# Substitutions in a minibinder against a limonene-1,2-epoxide hydrolase domain protein

The target is a limonene-1,2-epoxide hydrolase domain-containing protein from Mycobacteriaceae.

Target sequence: MGFAKAWRSREPEEVVRAELSAWSRLNVDEIVSYFADDAVWDNVPLGAVSGHEEIRTAVQGYVDRTTQGNIEIVNLAVAGSVVLTERVDHFVYDGRPIHARVMGAFEVHGDKITAWRDYFDVPNSAS

Starting binder sequence: NKKKEKKEKALTFQVASFLYIFFTQNGVPASAELLVKLAEEFVKKHGREITQEEAEEIREEVLQ

Predicted structure:
């Protein structure tokens, strides 16, 4: 049931699904467009980048080596501005198929991703 | 210089991810700290993205 016919902002879930879907098109401009100007994108075990310049460089680096992408959302939950995703990220990266199991947390404000944290296993500790 | 530091941060992010992929696909153990350190060293030396051949060479050195 709709409350109003006026224009509305995209919901956090909608923003996240759109950004993740953009990886199947491998378009750098489109992918970057979903990030806020001061966003932080964090591959939590490995470190983060922040701001459009760093994020664009990172996205370009992935796209340059990728010939196919499909991000499979296994489960998704929303809590206000936070979206949590359980995923399998399917890529053909440098000609090799990758199926990465990832838990992601997104913070969405003003129809843009302001924070994206991906949690994933690093295969082994050296200790 | 702040601009150079931002470029190196973005390159390190990508190189660390690249090394993670190679080590994971081959089942080779490495800590996140080691992967980041290797990425930082590569970027400081070369100032560019790593090639697949270079990542494979680093992986072989780590296995020794």
């Amino acid at each position: 049931m709709g409350f109003a016919k006026a224009w509305r902002s995209r919901e956090p879930e909608e923003v996240v699904r759109a950004e993740l879907s953009a990886w199947s098109r491998l378009n750098v401009d489109e992918i970057v467009s979903y990030f806020a100007d001061d966003a932080v994108w964090d591959n939590v075990p490995l470190g983060a980048v922040s701001g459009h310049e760093e994020i664009r460089t990172a996205v370009q680096g992935y796209v340059d080596r990728t010939t196919q992408g499909n991000i499979e959302i296994v489960n998704l939950a929303v809590a206000g501005s936070v979206v949590l995703t359980e995923r399998v990220d399917h890529f053909v990266y440098d000609g090799r198929p990758i199926h990465a199991r990832v838990m992601g947390a997104f913070e969405v404000h003003g129809d843009k991703i302001t924070a994206w944290r991906d949690y994933f296993d690093v295969p082994n500790s050296a200790s | 210089n702040k601009k150079k530091e931002k470029k190196e941060k973005a390159l390190t992010f990508q190189v660390a991810s690249f090394l993670y992929i190679f080590f994971t696909q081959n089942g080779v153990p490495a800590s996140a700290e080691l992967l980041v350190k290797l990425a930082e060293e590569f970027v400081k030396k070369h100032g560019r993205e790593i090639t697949q051949e270079e990542a494979e060479e680093i992986r072989e050195e780590v296995l020794q």

All structures and outcomes described here are computed predictions, and binding has not been measured.

(1) A55→L, in helix 3 of the binder, is expected to help greatly. The alanine has no consistent target contact, whereas leucine grazes target R65, and binder F18 gains packing against target Y62. So light a touch hardly explains the size of the gain, which may be indirect. This mutant replaces the starting design as the baseline.

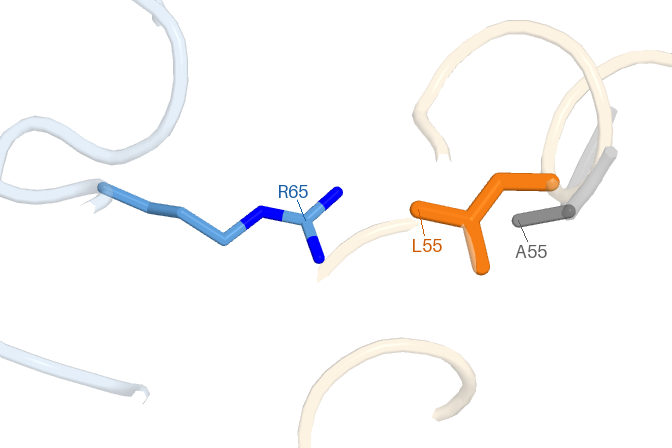
Binder substitution A55→L near target R65, with the old side chain in gray, the new one in orange and the target residue in blue. These views use one predicted model apiece and draw its polar contacts as dashes; only those that persist from model to model count as bonds in the text.

(2) A32→M is expected to hurt severely. In the baseline, this helix 2 alanine rests against target P45 and V122. With methionine, the binder can no longer be placed reliably on the target, which suggests that the site has room only for a small side chain.

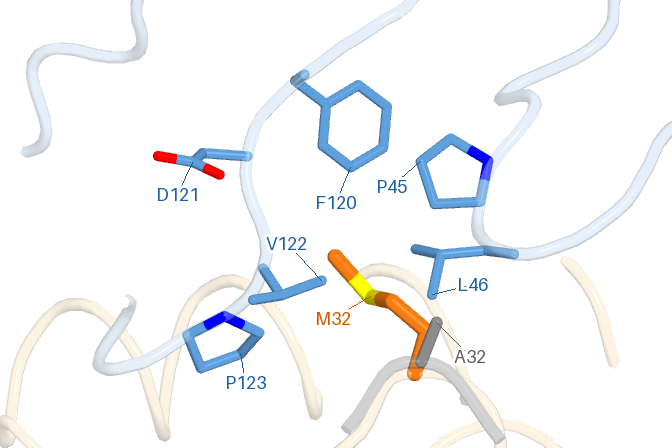
A32→M with target P45, L46 and F120 through P123.

(3) The helix 1 substitution I21→R is expected to hurt a great deal. Isoleucine lies against target Y93 and I98, while the arginine mutant yields no dependable model of the complex. A likely cause is the cost of pushing a charged group into a largely nonpolar contact.

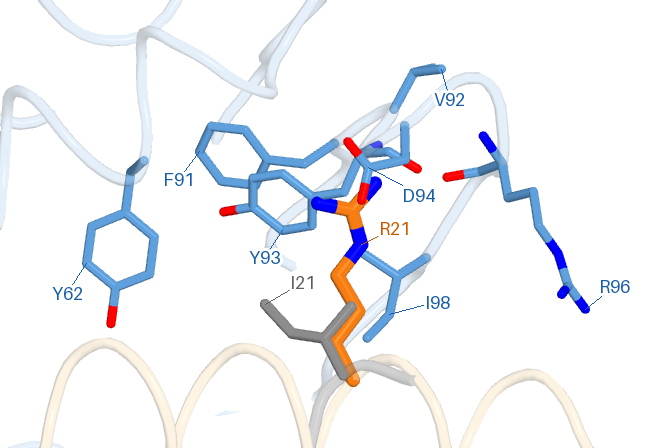
I21→R overlaid on the baseline pose, with target Y62, Y93, R96 and I98.

(4) With A10→H, in helix 1, the expected effect is to hurt. Alanine fits against target E54 and T57, and histidine keeps only T57. Binder K9, F13 and F18 lose packing with target E54, W41 and Y93, respectively, although binder Q25 and L35 find new contacts. The bulkier ring may disturb how the whole helix sits.

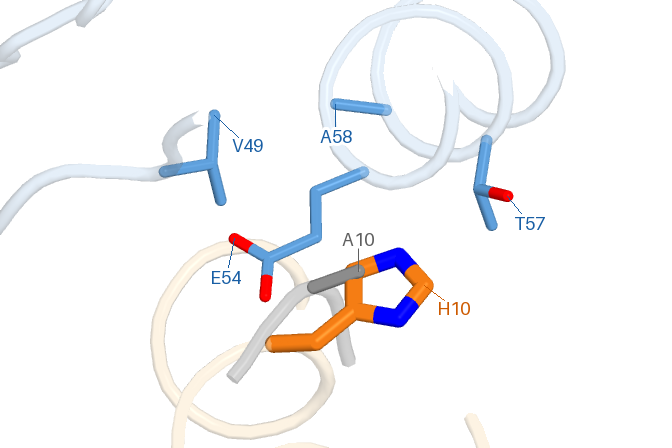
A10→H with target V49, E54, T57 and A58.

(5) I21→M is expected neither to help nor to hurt. Methionine covers target Y93 and I98 as isoleucine does, and binder K6 adds a contact with target E53. Set beside the arginine mutant, this suggests that nonpolar character matters more here than exact shape. The baseline keeps isoleucine.

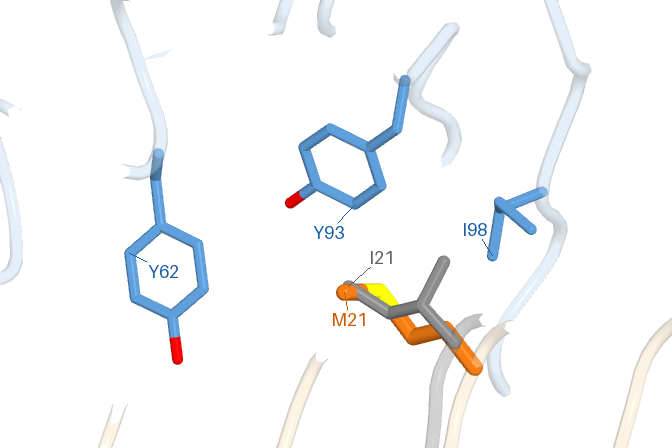
I21→M with target Y62, Y93 and I98.

(6) Little change is expected from S17→F, in helix 1. Serine hydrogen-bonds to target Y62; phenylalanine gives up that bond but spreads over target Y62, Y93 and F120. Binder I21 meanwhile loses contact with target Y93, and binder F22 reaches target R96. Gains and losses appear to cancel, and serine stays.

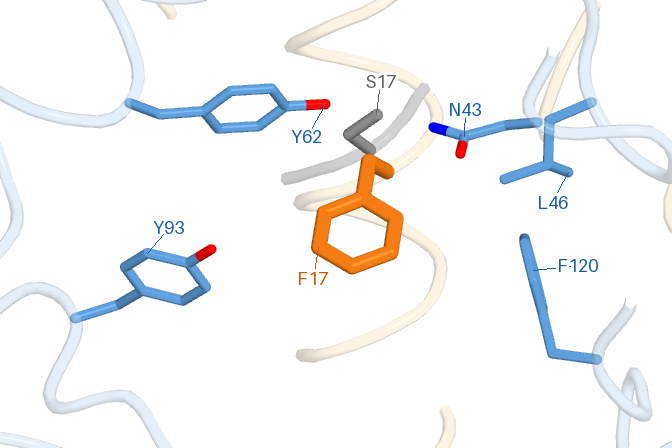
S17→F with target N43, L46, Y62, Y93 and F120.

(7) A30→G, in the loop after helix 1, is expected to hurt badly. The alanine's main chain forms a hydrogen bond with that of target N124, whereas glycine only brushes target P123 and N124. Glycine has the same bonding groups, so the likely problem is that its flexibility lets the loop slip out of position.

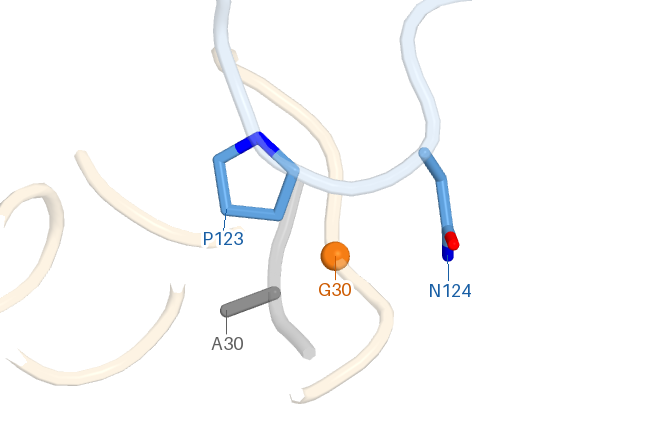
A30→G with target P123 and N124.

(8) In helix 2, L35→F is expected to hurt severely. Leucine makes a nonpolar contact with target L46, and the mutant has no well-defined placement on the target. Phenylalanine is also hydrophobic, so the fault probably lies in the size and rigidity of its ring.

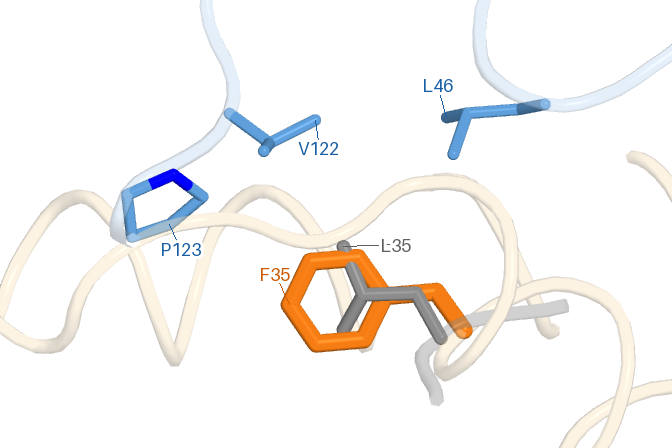
L35→F overlaid on the baseline pose, with target L46, V122 and P123.

(9) K6→D, early in helix 1, is expected to hurt. Lysine lies along target E54. Aspartate still touches that residue but brings a negative charge close to both target E53 and E54, making repulsion from this acidic patch the natural explanation.

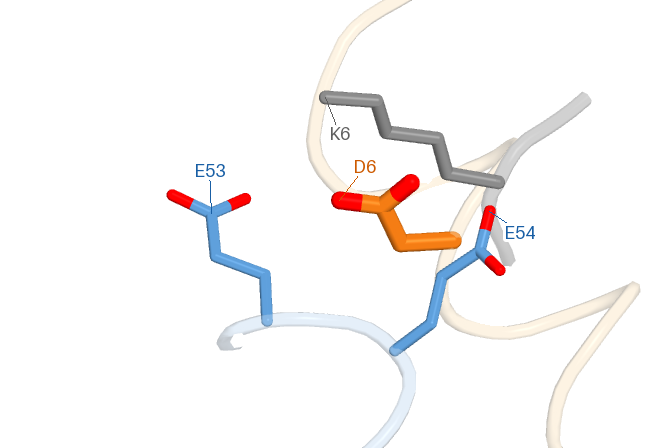
K6→D with target E53 and E54.

(10) V36→W, in helix 2, is expected to make little difference. Valine contacts target L46, and tryptophan extends the contact to target G47, but binder Y20 loses its own packing against target L46. The large ring seems to trade one contact for another, and it is not carried forward.

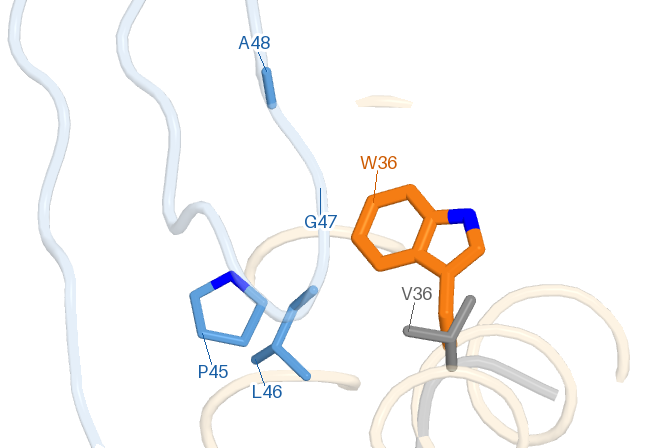
V36→W with target P45, L46, G47 and A48.

(11) The loop substitution S31→K is expected to hurt greatly. Serine only skims target V122 and N124, yet with lysine the arrangement of the complex becomes uncertain. Those faint contacts do not account for the loss; a long, charged side chain may crowd the site or reshape the loop.

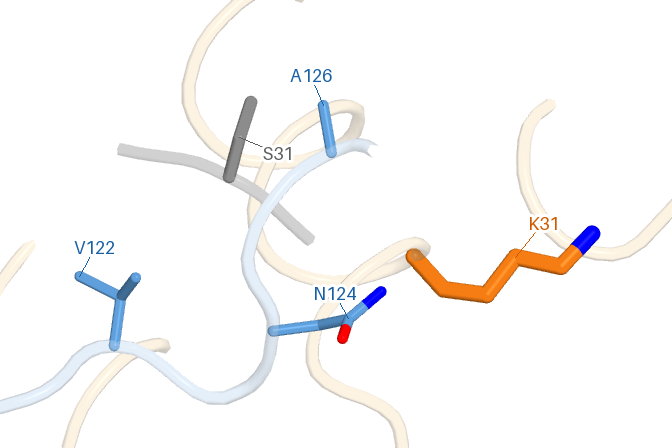
S31→K overlaid on the baseline pose, with target V122, N124 and A126.

(12) I50→Y, in the loop before helix 3, is expected to hurt badly. Isoleucine hydrogen-bonds to target R65 through its main chain, and the tyrosine mutant cannot be positioned with confidence. Since that bond does not use the binder side chain, isoleucine may serve to support the binder's local structure.

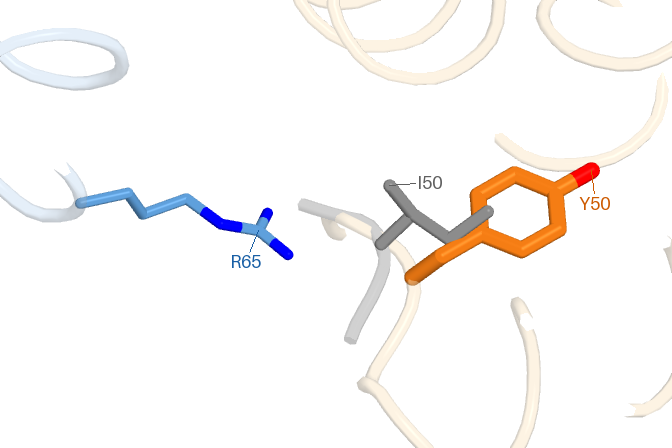
I50→Y overlaid on the baseline pose, with target R65.

(13) At the same position, I50→Q is expected to hurt. The main-chain bond to target R65 survives, but binder Q14 loses its hydrogen bond to the backbone of target T57, and binder E49 no longer lies close to target D64. Together with the tyrosine mutant, this suggests that an aliphatic side chain helps to hold the region in place.

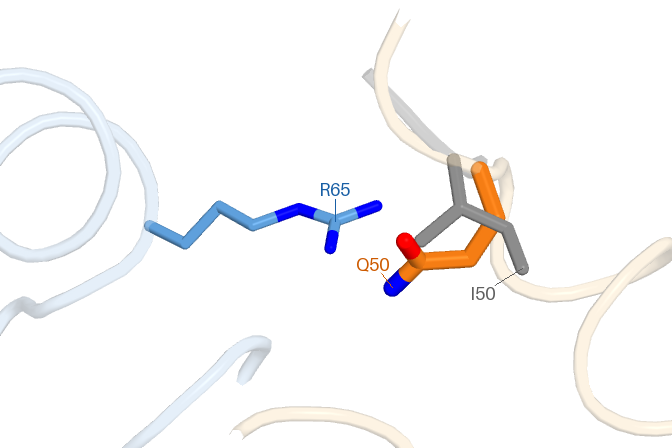
I50→Q with target R65.

(14) Q14→V, in the middle of helix 1, is expected to help. Glutamine bonds to the backbone of target T57 and contacts target A58 and G61. Valine forgoes the bond, keeps the packing and adds target Y62. A compact nonpolar group seems to suit the surface formed by these small helical residues, and the mutant becomes the baseline.

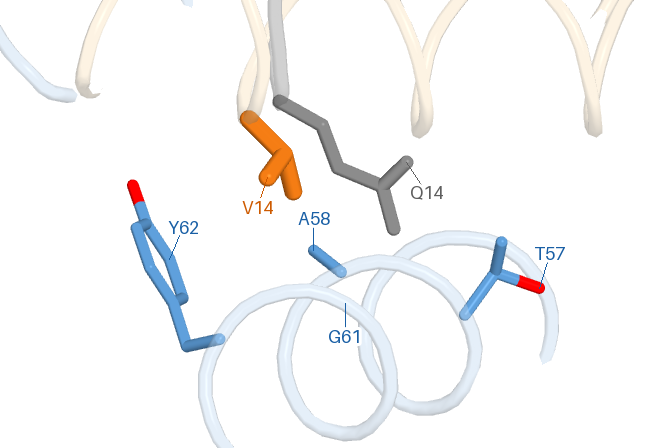
Q14→V with target T57, A58, G61 and Y62.

(15) For F13→N, also in helix 1, the expected effect is about neutral. Phenylalanine nestles among target W41, N43, G47, A48, V49, A58 and Y62. Asparagine retains packing only with V49 and hydrogen-bonds to the G47 backbone, while binder L11 and E49 pick up target T57 and D64, respectively. These gains do not clearly explain why so much packing can be spared. Phenylalanine is retained.

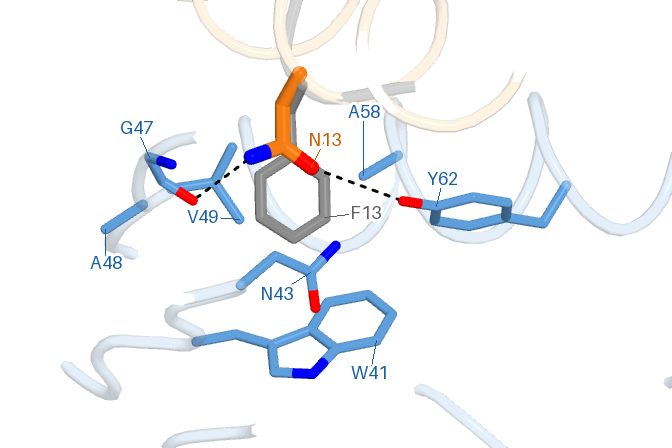
F13→N with target W41, N43, G47, V49 and Y62.

(16) E49→M, in the loop before helix 3, is expected to help. Glutamate contacts target G61 but sits near the similarly charged target D64. Methionine only lightly meets target G61 and R65, and binder S17 loses a hydrogen bond to target N43, so the benefit probably comes from relieving repulsion. The substitution joins the baseline.

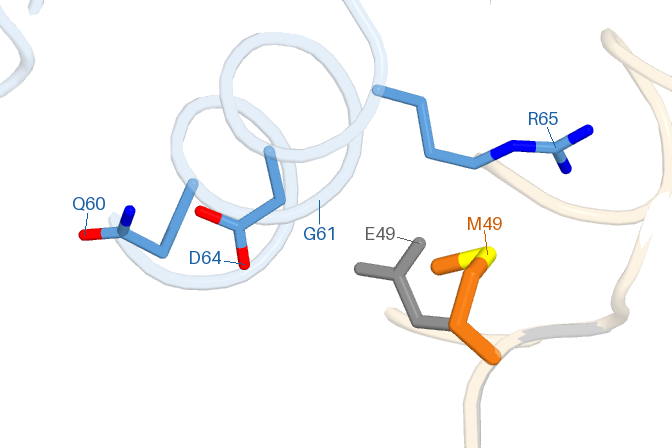
E49→M with target Q60, G61, D64 and R65.

(17) F22→E, late in helix 1, is expected to help greatly. Neither side chain touches the target consistently. Elsewhere, binder E56 forms a salt bridge with target R96, binder Q52 replaces the I50 backbone as a hydrogen-bond partner for target R65, and binder F13 reaches target D42. The effect appears indirect, perhaps through a shift of helix 3. This mutant becomes the baseline.

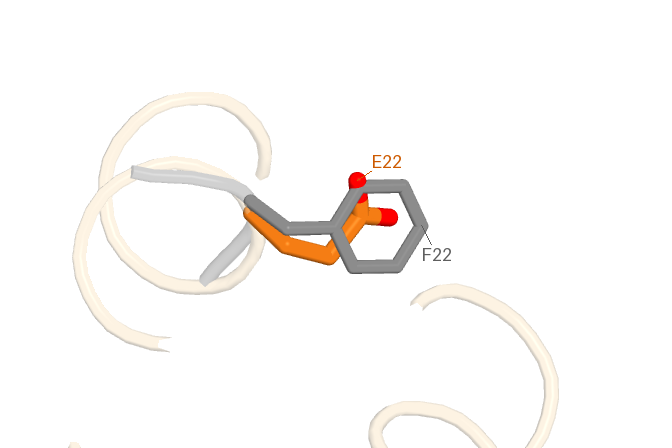
F22→E, with no target residue near enough to be drawn.

(18) T24→S, in helix 1, is expected to have no appreciable effect. Threonine grazes target P123 and serine settles more fully against it, while binder Y20 loses packing with target D121. These small changes plausibly offset each other, and the baseline keeps threonine.

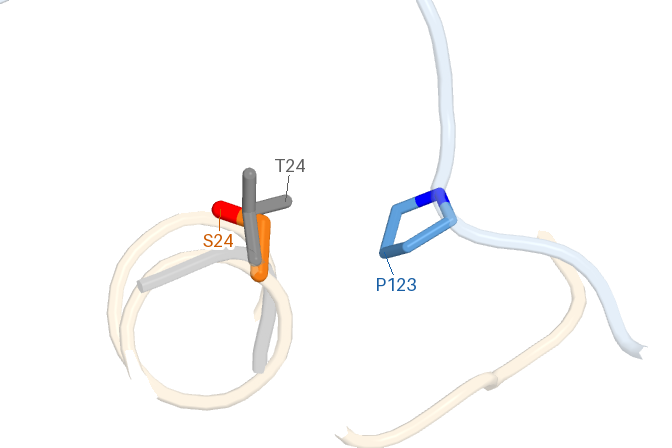
T24→S with target P123.

(19) L55→A, which restores the starting residue, is expected neither to help nor to hurt. The leucine's light touch on target R65 disappears and binder F13 loses target D42, but hydrogen bonds return between binder S17 and target N43 and between the binder I50 backbone and target R65. Leucine's earlier benefit thus seems to depend on the surrounding sequence. It remains in the baseline.

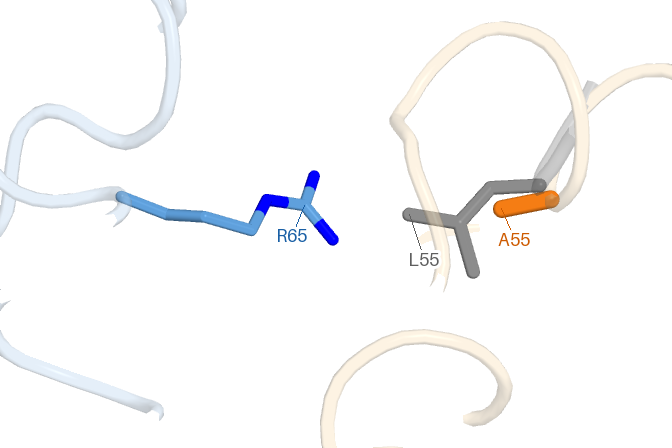
L55→A with target R65.

The best design overall is mutant 17, which carries Q14→V, F22→E, E49→M and A55→L. It is predicted to be far better than the starting binder, and its interface is modelled with confidence.

Final binder sequence: NKKKEKKEKALTFVVASFLYIEFTQNGVPASAELLVKLAEEFVKKHGRMITQEELEEIREEVLQ

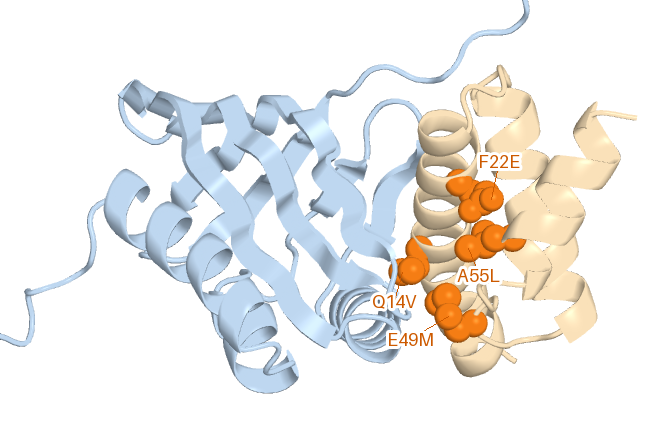
The final complex, with the target in pale blue, the binder in pale orange and the side chains that differ from the start as orange spheres.

The predictions favor a binder whose helix 1 carries most of the interface on a largely nonpolar face. Against the target helix, they prefer a small residue at binder position 10 and a compact hydrophobic one at 14, with binder K6 and K9 pairing with the acidic target E53 and E54. Binder position 21 calls for a nonpolar side chain, isoleucine or methionine, against target Y93 and I98. The binder aromatics F13, F18 and Y20 pack broadly, although asparagine does about as well at 13 and the other two are untested. Binder position 17 accepts either serine's hydrogen bond or phenylalanine's packing.

Beyond helix 1, the models favor keeping binder A30, S31 and A32 beside the target loop from V122 to N124, leucine at 35 against target L46, and isoleucine at 50. Binder position 36 tolerates a much larger side chain. Methionine is preferred to glutamate at binder position 49, and glutamate to phenylalanine at 22, where it accompanies polar contacts from binder Q52 and E56 to target R65 and R96.

The changes to avoid in the binder, according to the predictions, are negative charge near target E53, E54 or D64, arginine at 21, glycine at 30, tyrosine or glutamine at 50, and added bulk at 10, 31, 32 or 35.